Mutational analysis of a nanobody designed against a chitin-binding type-2 domain-containing protein

The target was a chitin-binding type-2 domain-containing protein from Schizophora.

Target sequence: MSTATAHLPIQKRKFHEHSGEPGCQGLEEVNRMFRNFWDPTAYWVCDKQGTRARLQRCPQSQLYSEELGRCVHYADWAWTDPKEPPSRPKPTSQSVSKQ

Starting nanobody, numbered sequentially along the chain: DVQLVESGGGLVQPGGSLRLSCAASGRTSSIHIMGWFRQAPGKEREFIGAIYVRSGSTYYALSEKGRFTISRDNSKNTLYLQMNSLRPEDTAVYYCAALVITRDPENPVKDYWGQGTLVTVSS

This is the structural model for those sequences.
């Protein structure tokens, strides 16, 4: 059952690294949690100013609530539209042609 | 279950425009977010942008630079991608995706993907 095709979600997770990632450029972002715009099982954390955000996952059966600022049991979770983080990561040459 | 079918791809000259469609069918009332991705030959699939179904709010990857617009026709469950000022580097297979919150403790989130539609930008 856990099976020839069942793990597509893992491969798709690399798209999630670009969804709502904060820039971690301001002190106001440090030690704060930021919603992953695509994947509610995960959220971003700025550990230190000027370093790249770290992706963190909620415990099993929990989803990140931007409204409450924490992971909650999926039965208590409700979808809300995400808010943009205060800053954005700098573009990389891998993801963008700078024309 | 949800099925997504993209259409509208084809050959277009640089500087041209093209509109892609994604028709959603099945349990469409459970869709929370729809989005567009693309994959050029030999490259990783990249996020273009998404629309949040309830509010109609959109979010775009920074690399998009305002040339692409996402919209949705709620009455037809159809997602659109309007692409303007096309460049050869926009050549890719374009994929529609939908996100459903299942409330299943083992799989609380499900992604559904279309088969893709090819866009070729070339003289």
């Amino acid at each position: 059952m856990s099976t020839a095709t069942a793990h597509l979600p893992i491969q798709k997770r690399k798209f999630h690294e670009h969804s709502g990632e904060p820039g971690c450029q301001g002190l106001e972002e440090v030690n704060r949690m930021f919603r992953n715009f695509w994947d509610p099982t995960a959220y971003w954390v700025c550990d230190k100013q000027g370093t790249r955000a770290r992706l963190q996952r909620c415990p099993q059966s929990q989803l990140y609530s931007e409204e409450l600022g924490r992971c909650v049991h999926y039965a208590d979770w409700a979808w809300t539209d995400p808010k943009e983080p205060p800053s954005r990561p700098k573009p990389t040459s891998q993801s963008v042609s700078k024309q | 279950d949800v099925q997504l079918v993209e259409s509208g791809g084809g050959l277009v000259q640089p500087g041209g425009s093209l509109r892609l469609s994604c028709a959603a069918s099945g349990r469409t009332s459970s869709i929370h977010i729809m989005g567009w991705f693309r994959q050029a030959p030999g490259k990783e699939r990249e996020f273009i942008g998404a629309i949040y179904v309830r509010s109609g709010s959109t979010y775009y990857a920074l690399s998009e630079k305002g040339r692409f617009t996402i919209s949705r026709d709620n009455s037809k469950n159809t997602l659109y991608l309007q692409m303007n000022s096309l460049r050869p580097e926009d050549t890719a297979v374009y994929y529609c995706a939908a996100l459903v919150i299942t409330r299943d403790p083992e799989n609380p989130v499900k992604d559904y993907w279309g088969q893709g539609t090819l866009v070729t930008v070339s003289s």

All structures and outcomes described here were computational predictions, and none was confirmed by experiment.

Trial 1 gave the binder tryptophan in place of Ile33 in CDR1 and glutamate in place of Tyr59 in CDR2. Predicted binding was reduced, and the starting nanobody remained the working design. Ile33 had rested against target Trp38 and Trp79, and Tyr59 against target Phe37 and Glu84. The variant could not be placed reliably on the target. Crowding by the larger ring or repulsion between the glutamates may have been responsible, but the two mutations were not separated.

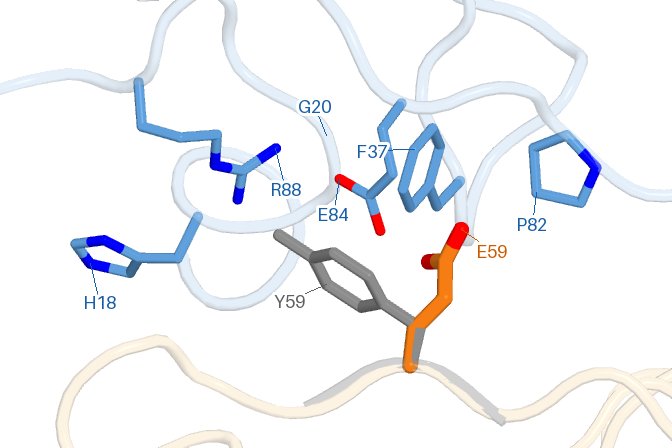
Glutamate (orange) in place of Tyr59 (gray), overlaid on the earlier pose, with target residues including Phe37, Glu84 and Arg88 in blue. The close-ups each come from a single predicted structure, whose polar contacts are dashed; the description keeps to bonds found in a majority of the models.

Trial 2 put valine in place of Ile101 in CDR3. The variant ranked better and became the working design. Isoleucine had touched target Pro40 and Trp77, whereas valine, in a shifted pose, touched Trp77 and Trp79. Valine is similarly hydrophobic but one carbon smaller, which may have suited the space beside the two tryptophans.

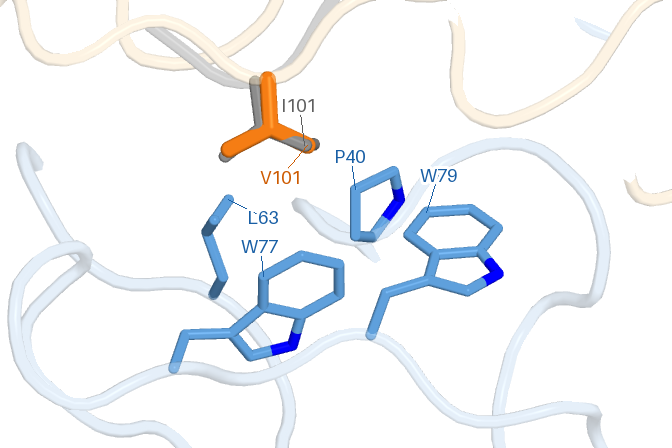
Valine in place of Ile101, with target Pro40, Leu63, Trp77 and Trp79.

In trial 3, glycine in place of Val100 in CDR3 improved predicted binding and was carried forward. Neither residue made a consistent contact with the target. However, the pose changed, bringing binder Tyr59 against target His18 and giving framework Leu62 both packing and a backbone hydrogen bond with target Glu17. The benefit was probably indirect, perhaps because glycine allowed the loop a more favorable conformation.

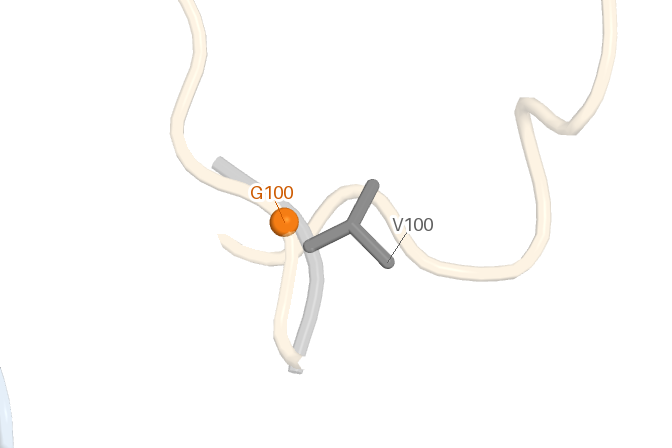
Glycine in place of Val100, with no target residue near enough to be shown.

Trial 4 tested aspartate in place of Tyr52 in CDR2, which scored far below the working design and was discarded. The tyrosine had lain against target Trp79 and Pro82, and no dependable pose emerged without it. A short, charged side chain was probably a poor substitute for an aromatic ring against these largely nonpolar residues.

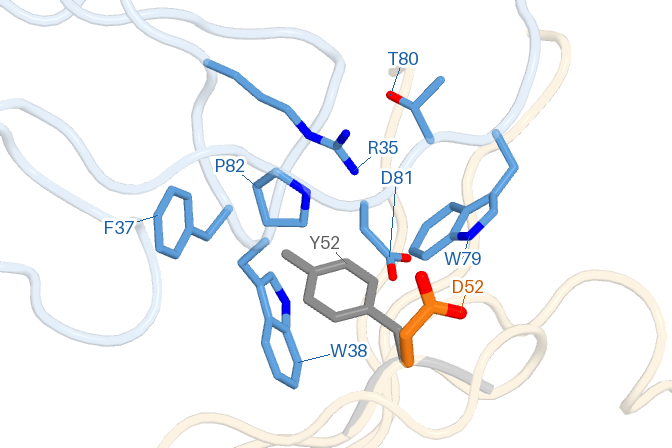
Aspartate in place of Tyr52, overlaid on the earlier pose near target Trp79, Asp81 and Pro82.

With threonine in place of Leu99 in CDR3, the trial 5 variant was predicted to bind worse, so leucine stayed. Leucine had contacted target Trp38 and Pro40, while threonine contacted Phe15 and Trp38 in an altered pose. Binder Phe37 moved from target His18 to Phe15, binder Phe47 left target Glu17, and binder Tyr59 lost its hydrogen bond to the His18 backbone. The smaller, more polar residue may have filled this hydrophobic site less well.

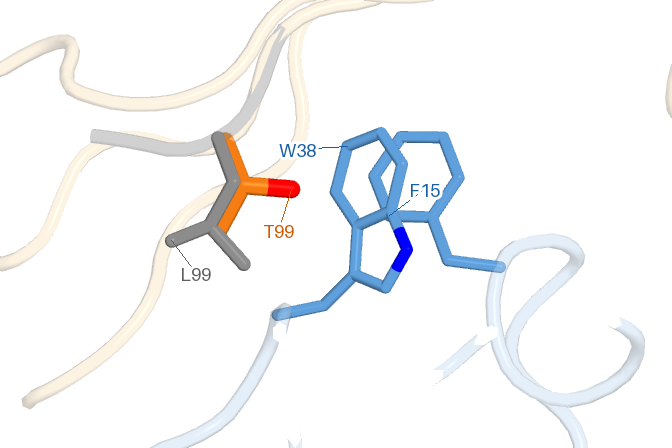
Threonine in place of Leu99 near target Phe15 and Trp38, with the previous binder overlaid on the new pose.

Trial 6 introduced phenylalanine in place of Leu99. Predicted binding was greatly reduced, and leucine was again retained. The ring reached target Trp38 but not Pro40. In the shifted pose, binder Arg54 gained a hydrogen bond to the backbone of target Trp79, but the same contacts with target Glu17 and His18 were lost as in trial 5. Hydrophobicity alone therefore seemed insufficient at this position.

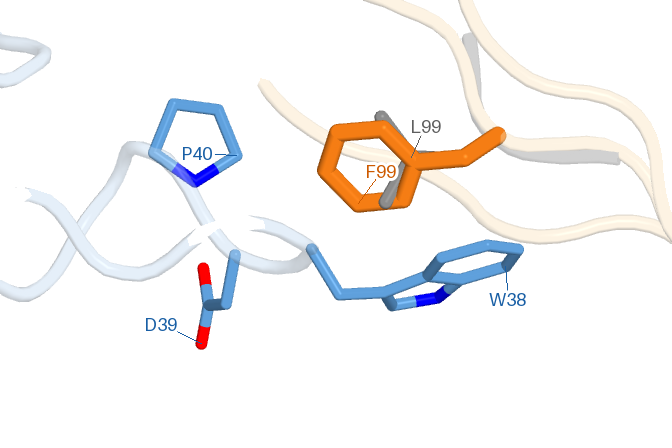
Phenylalanine in place of Leu99 near target Trp38, Asp39 and Pro40, with the previous binder overlaid on the new pose.

Trial 7 combined asparagine in place of Pro105 with leucine in place of Asp111, both in CDR3. The variant ranked far better and became the working design. Pro105 had packed against target Tyr74 and made a backbone hydrogen bond to target Ser61, whereas Asn105 made its backbone hydrogen bond to Tyr74. At position 111, a hydrogen bond to target Trp38 gave way to nonpolar packing, which plausibly suited the broad indole ring. Binder Tyr59 gained a hydrogen bond to Trp38, and binder Leu99 and Val101 gained contacts with target Trp79. This trial alone could not apportion the improvement between the mutations.

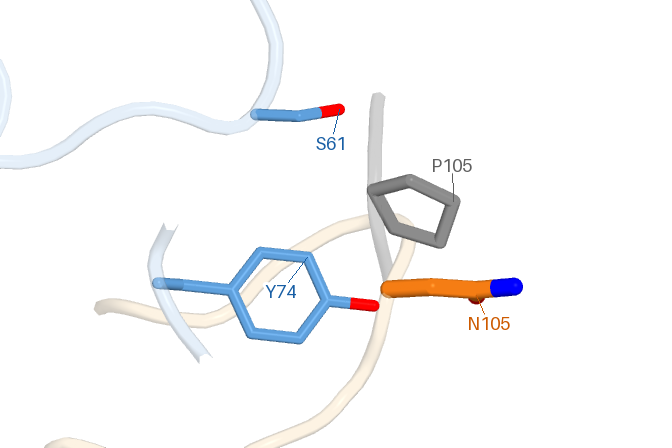
Asparagine in place of Pro105, with target Ser61 and Tyr74.

In trial 8, phenylalanine in place of Gly35 in CDR1 greatly underperformed in silico and was not kept. The glycine had only grazed target Trp38, and the variant yielded no reliable pose. There was probably too little room for a large ring so close to the tryptophan.

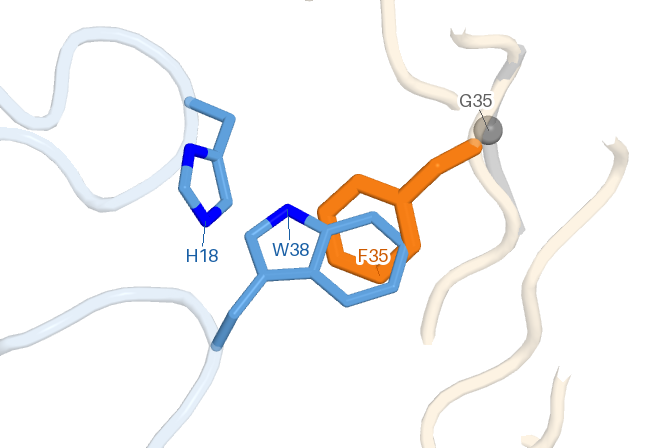
Phenylalanine in place of Gly35, overlaid on the earlier pose near target His18 and Trp38.

Trial 9 paired leucine in place of Ile33 with leucine in place of Tyr59. The pair scored far below the working design and was dropped. Leu33 still touched target Trp38 and Trp79 but no longer target Phe37. Leu59 kept only the contact with target Phe37, losing the packing against His18 and the hydrogen bonds to Trp38 and the His18 backbone. As the pose moved, binder Leu62 also left target Glu17 for Arg88. Removal of the tyrosine ring and hydroxyl was a plausible cause, although position 33 may have contributed.

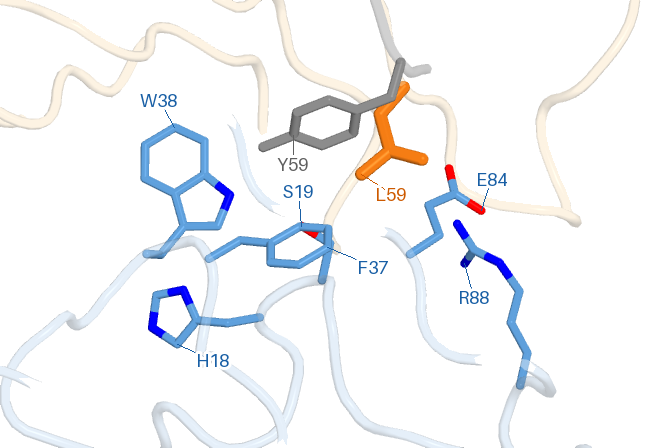
Leucine in place of Tyr59, with target residues including His18, Phe37 and Trp38.

Trial 10 put glycine in place of Asn105. This variant was predicted to bind much worse, and asparagine stayed. The backbone hydrogen bond to target Tyr74 survived, so the local contact did not explain the result. Elsewhere, binder Tyr52 gained a hydrogen bond to target His18, but binder Phe37 lost that residue, and binder Tyr59 lost its bond to the His18 backbone and its packing against target Phe37. Added flexibility in CDR3 may have unsettled these more distant contacts.

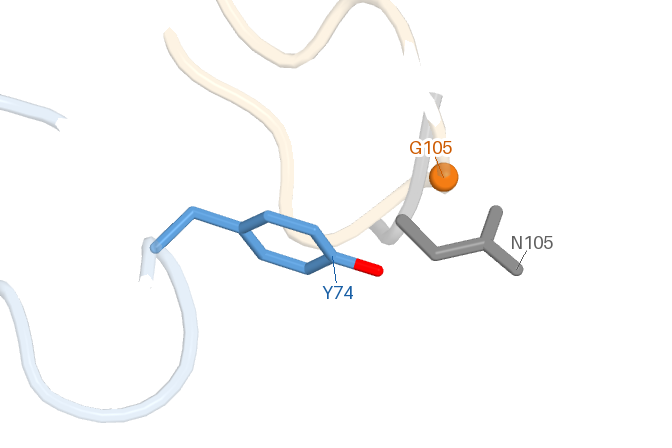
Glycine in place of Asn105, with target Tyr74.

Isoleucine in place of Leu99, tested in trial 11, ranked far worse and was rejected. Leucine had spanned target Trp38, Pro40 and Trp79, but its isomer reached only Trp38. The shifted pose added backbone hydrogen bonds from CDR3 to target Tyr74 and Ser61, while breaking the bonds from binder Tyr59 to target Trp38 and from binder Leu62 to target Glu17. Isoleucine branches closer to the backbone, so the result suggested that shape mattered here even at equal size.

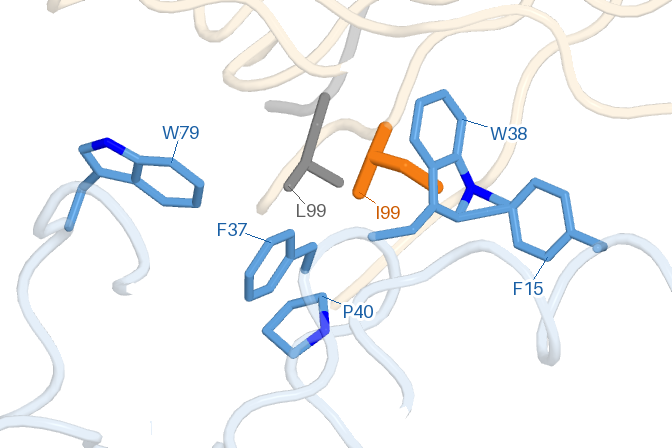
Isoleucine in place of Leu99, with target residues including Trp38, Pro40 and Trp79.

Trial 12 examined leucine in place of His32 in CDR1. Predicted binding was sharply reduced, leaving the working design as it was. Histidine had rested against target Trp79, and the variant could not be positioned with confidence. The flat, polar imidazole ring may have offered a fit that an aliphatic side chain could not reproduce.

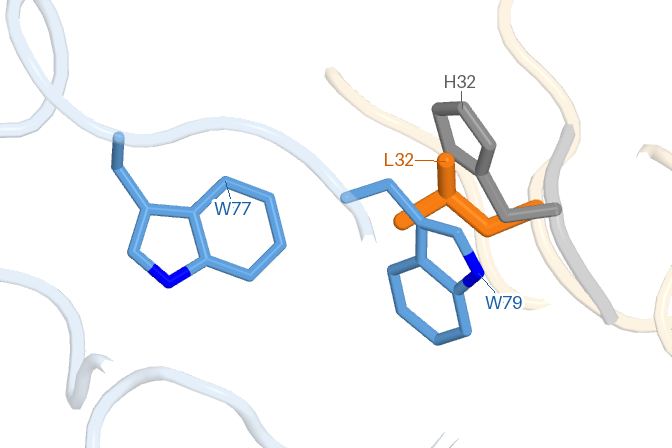
Leucine in place of His32, overlaid on the earlier pose near target Trp77 and Trp79.

In trial 13, tyrosine in place of Ala98 in CDR3 scored far below the working design and was set aside. Both residues made only marginal contact with target Trp38, but the pose changed. Binder Phe37 and Phe47 met target Phe15 and binder Ala50 met Trp38, while binder Phe37 and Tyr59 lost their contacts with target His18. The added bulk may have distorted the base of the loop without supplying a useful contact of its own.

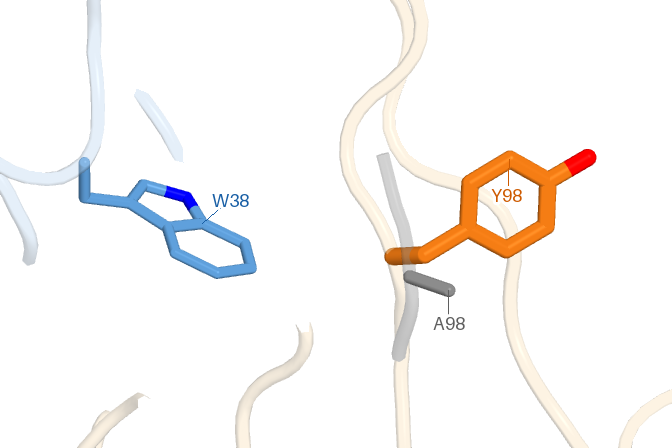
Tyrosine in place of Ala98 near target Trp38, with the previous binder overlaid on the new pose.

Trial 14 combined phenylalanine in place of Tyr59 with isoleucine in place of Leu99. The variant underperformed in silico by a wide margin and was not adopted. Phe59 still packed against target His18 and Phe37 but, lacking a hydroxyl, made neither of the tyrosine's hydrogen bonds. Ile99 touched target Trp38 and Pro40 but not Trp79. In the altered pose, other CDR2 residues gained contacts, while binder Phe37 and Phe47 both lost His18. Since Ile99 alone had already ranked far worse, the cost of removing the hydroxyl remained uncertain.

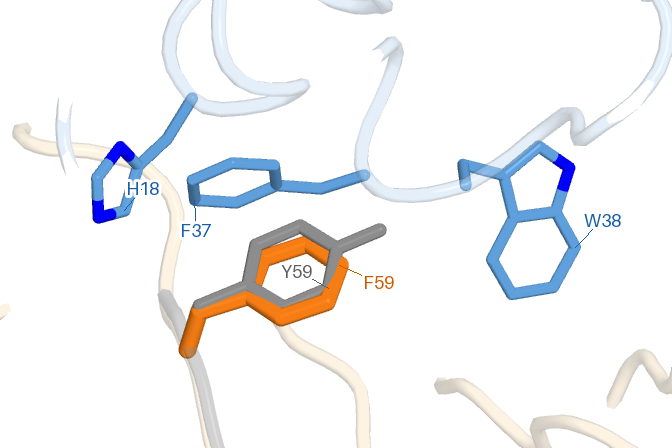
Phenylalanine in place of Tyr59 near target His18, Phe37 and Trp38, with the previous binder overlaid on the new pose.

Trial 15 introduced methionine in place of Ile33 and, in CDR3, leucine in place of Arg103. Predicted binding was reduced, and neither mutation was kept. Met33 held target Trp38 and Trp79 but lost target Phe37. Arg103 had donated hydrogen bonds to the backbone of target Ala75 and Trp77, and leucine replaced them with packing against Tyr74 and Trp77. With the change in pose, binder Tyr59 traded target Phe37 and its bond to the His18 backbone for Glu84 and Arg88. Either mutation could have accounted for the decline.

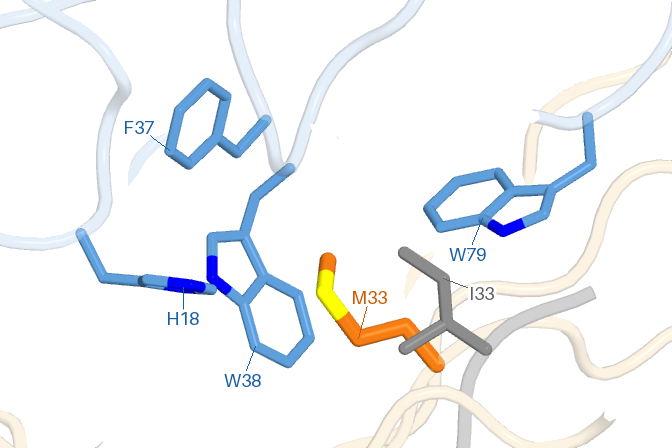
Methionine in place of Ile33, with target His18, Phe37, Trp38 and Trp79.

Trial 16 put proline in place of Asn105, restoring the starting residue. It ranked worse, and asparagine was retained. Proline, which has no backbone amide hydrogen to donate, packed against target Tyr74 without forming the hydrogen bond. The pose shifted, and binder Phe37 and Tyr59 lost the same contacts as in trial 10, while binder Tyr52 engaged target His18. Because Leu111 was still present, the comparison indicated that Asn105 made its own contribution to the predicted gain in trial 7.

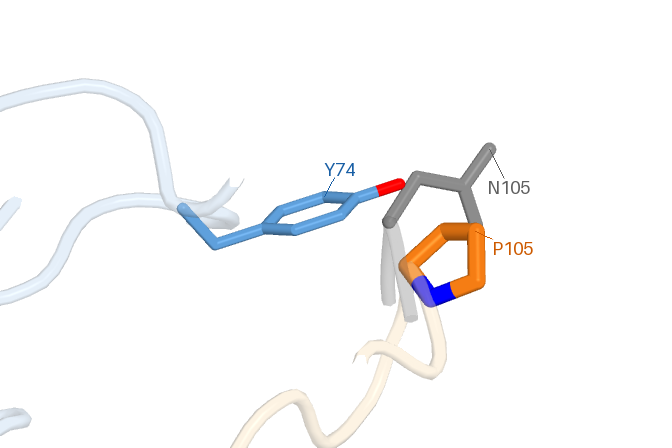
Proline in place of Asn105 near target Tyr74, with the previous binder overlaid on the new pose.

The best design overall was the one from trial 7. It carried glycine in place of Val100, valine in place of Ile101, asparagine in place of Pro105 and leucine in place of Asp111, all in CDR3. It ranked far better than the starting nanobody, and its interface was predicted with confidence.

Final sequence: DVQLVESGGGLVQPGGSLRLSCAASGRTSSIHIMGWFRQAPGKEREFIGAIYVRSGSTYYALSEKGRFTISRDNSKNTLYLQMNSLRPEDTAVYYCAALGVTRDNENPVKLYWGQGTLVTVSS

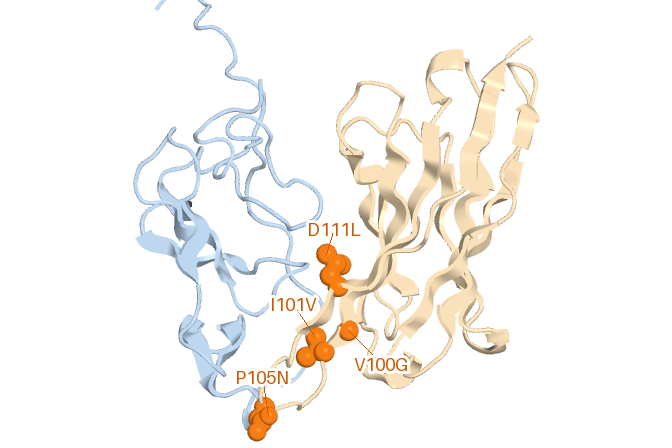
The final complex, with the target in pale blue, the binder in pale orange and the side chains that differ from the start as orange spheres.

Taken together, the predictions favored closely fitted hydrophobic side chains around target Trp38, Pro40, Trp77 and Trp79, supplied by binder Ile33, Leu99, Val101 and Leu111. Leucine at position 99 outranked smaller, larger and isomeric alternatives, and valine outranked isoleucine at 101, whereas positions 33 and 111 were changed only alongside other mutations. Ring-bearing residues were preferred at binder His32, beside target Trp79, and at binder Tyr52, beside target Pro82. Glycine was favored over valine at position 100, where no steady target contact was at stake.

Around this core, the favored design made hydrogen bonds from binder Tyr59 to target His18 and Trp38, from binder Arg103 to the backbone of target Ala75 and Trp77, and from the backbone of binder Asn105 to target Tyr74, although only position 105 was tested alone. It also held framework Phe37 and Phe47 against target His18, and many lower-ranked variants lost contacts there. The predictions argued against bulky residues at binder positions 35 and 98, aspartate at 52, leucine at 32, and glycine or proline at 105, and they favored no combination that replaced Ile33, Tyr59 or Arg103.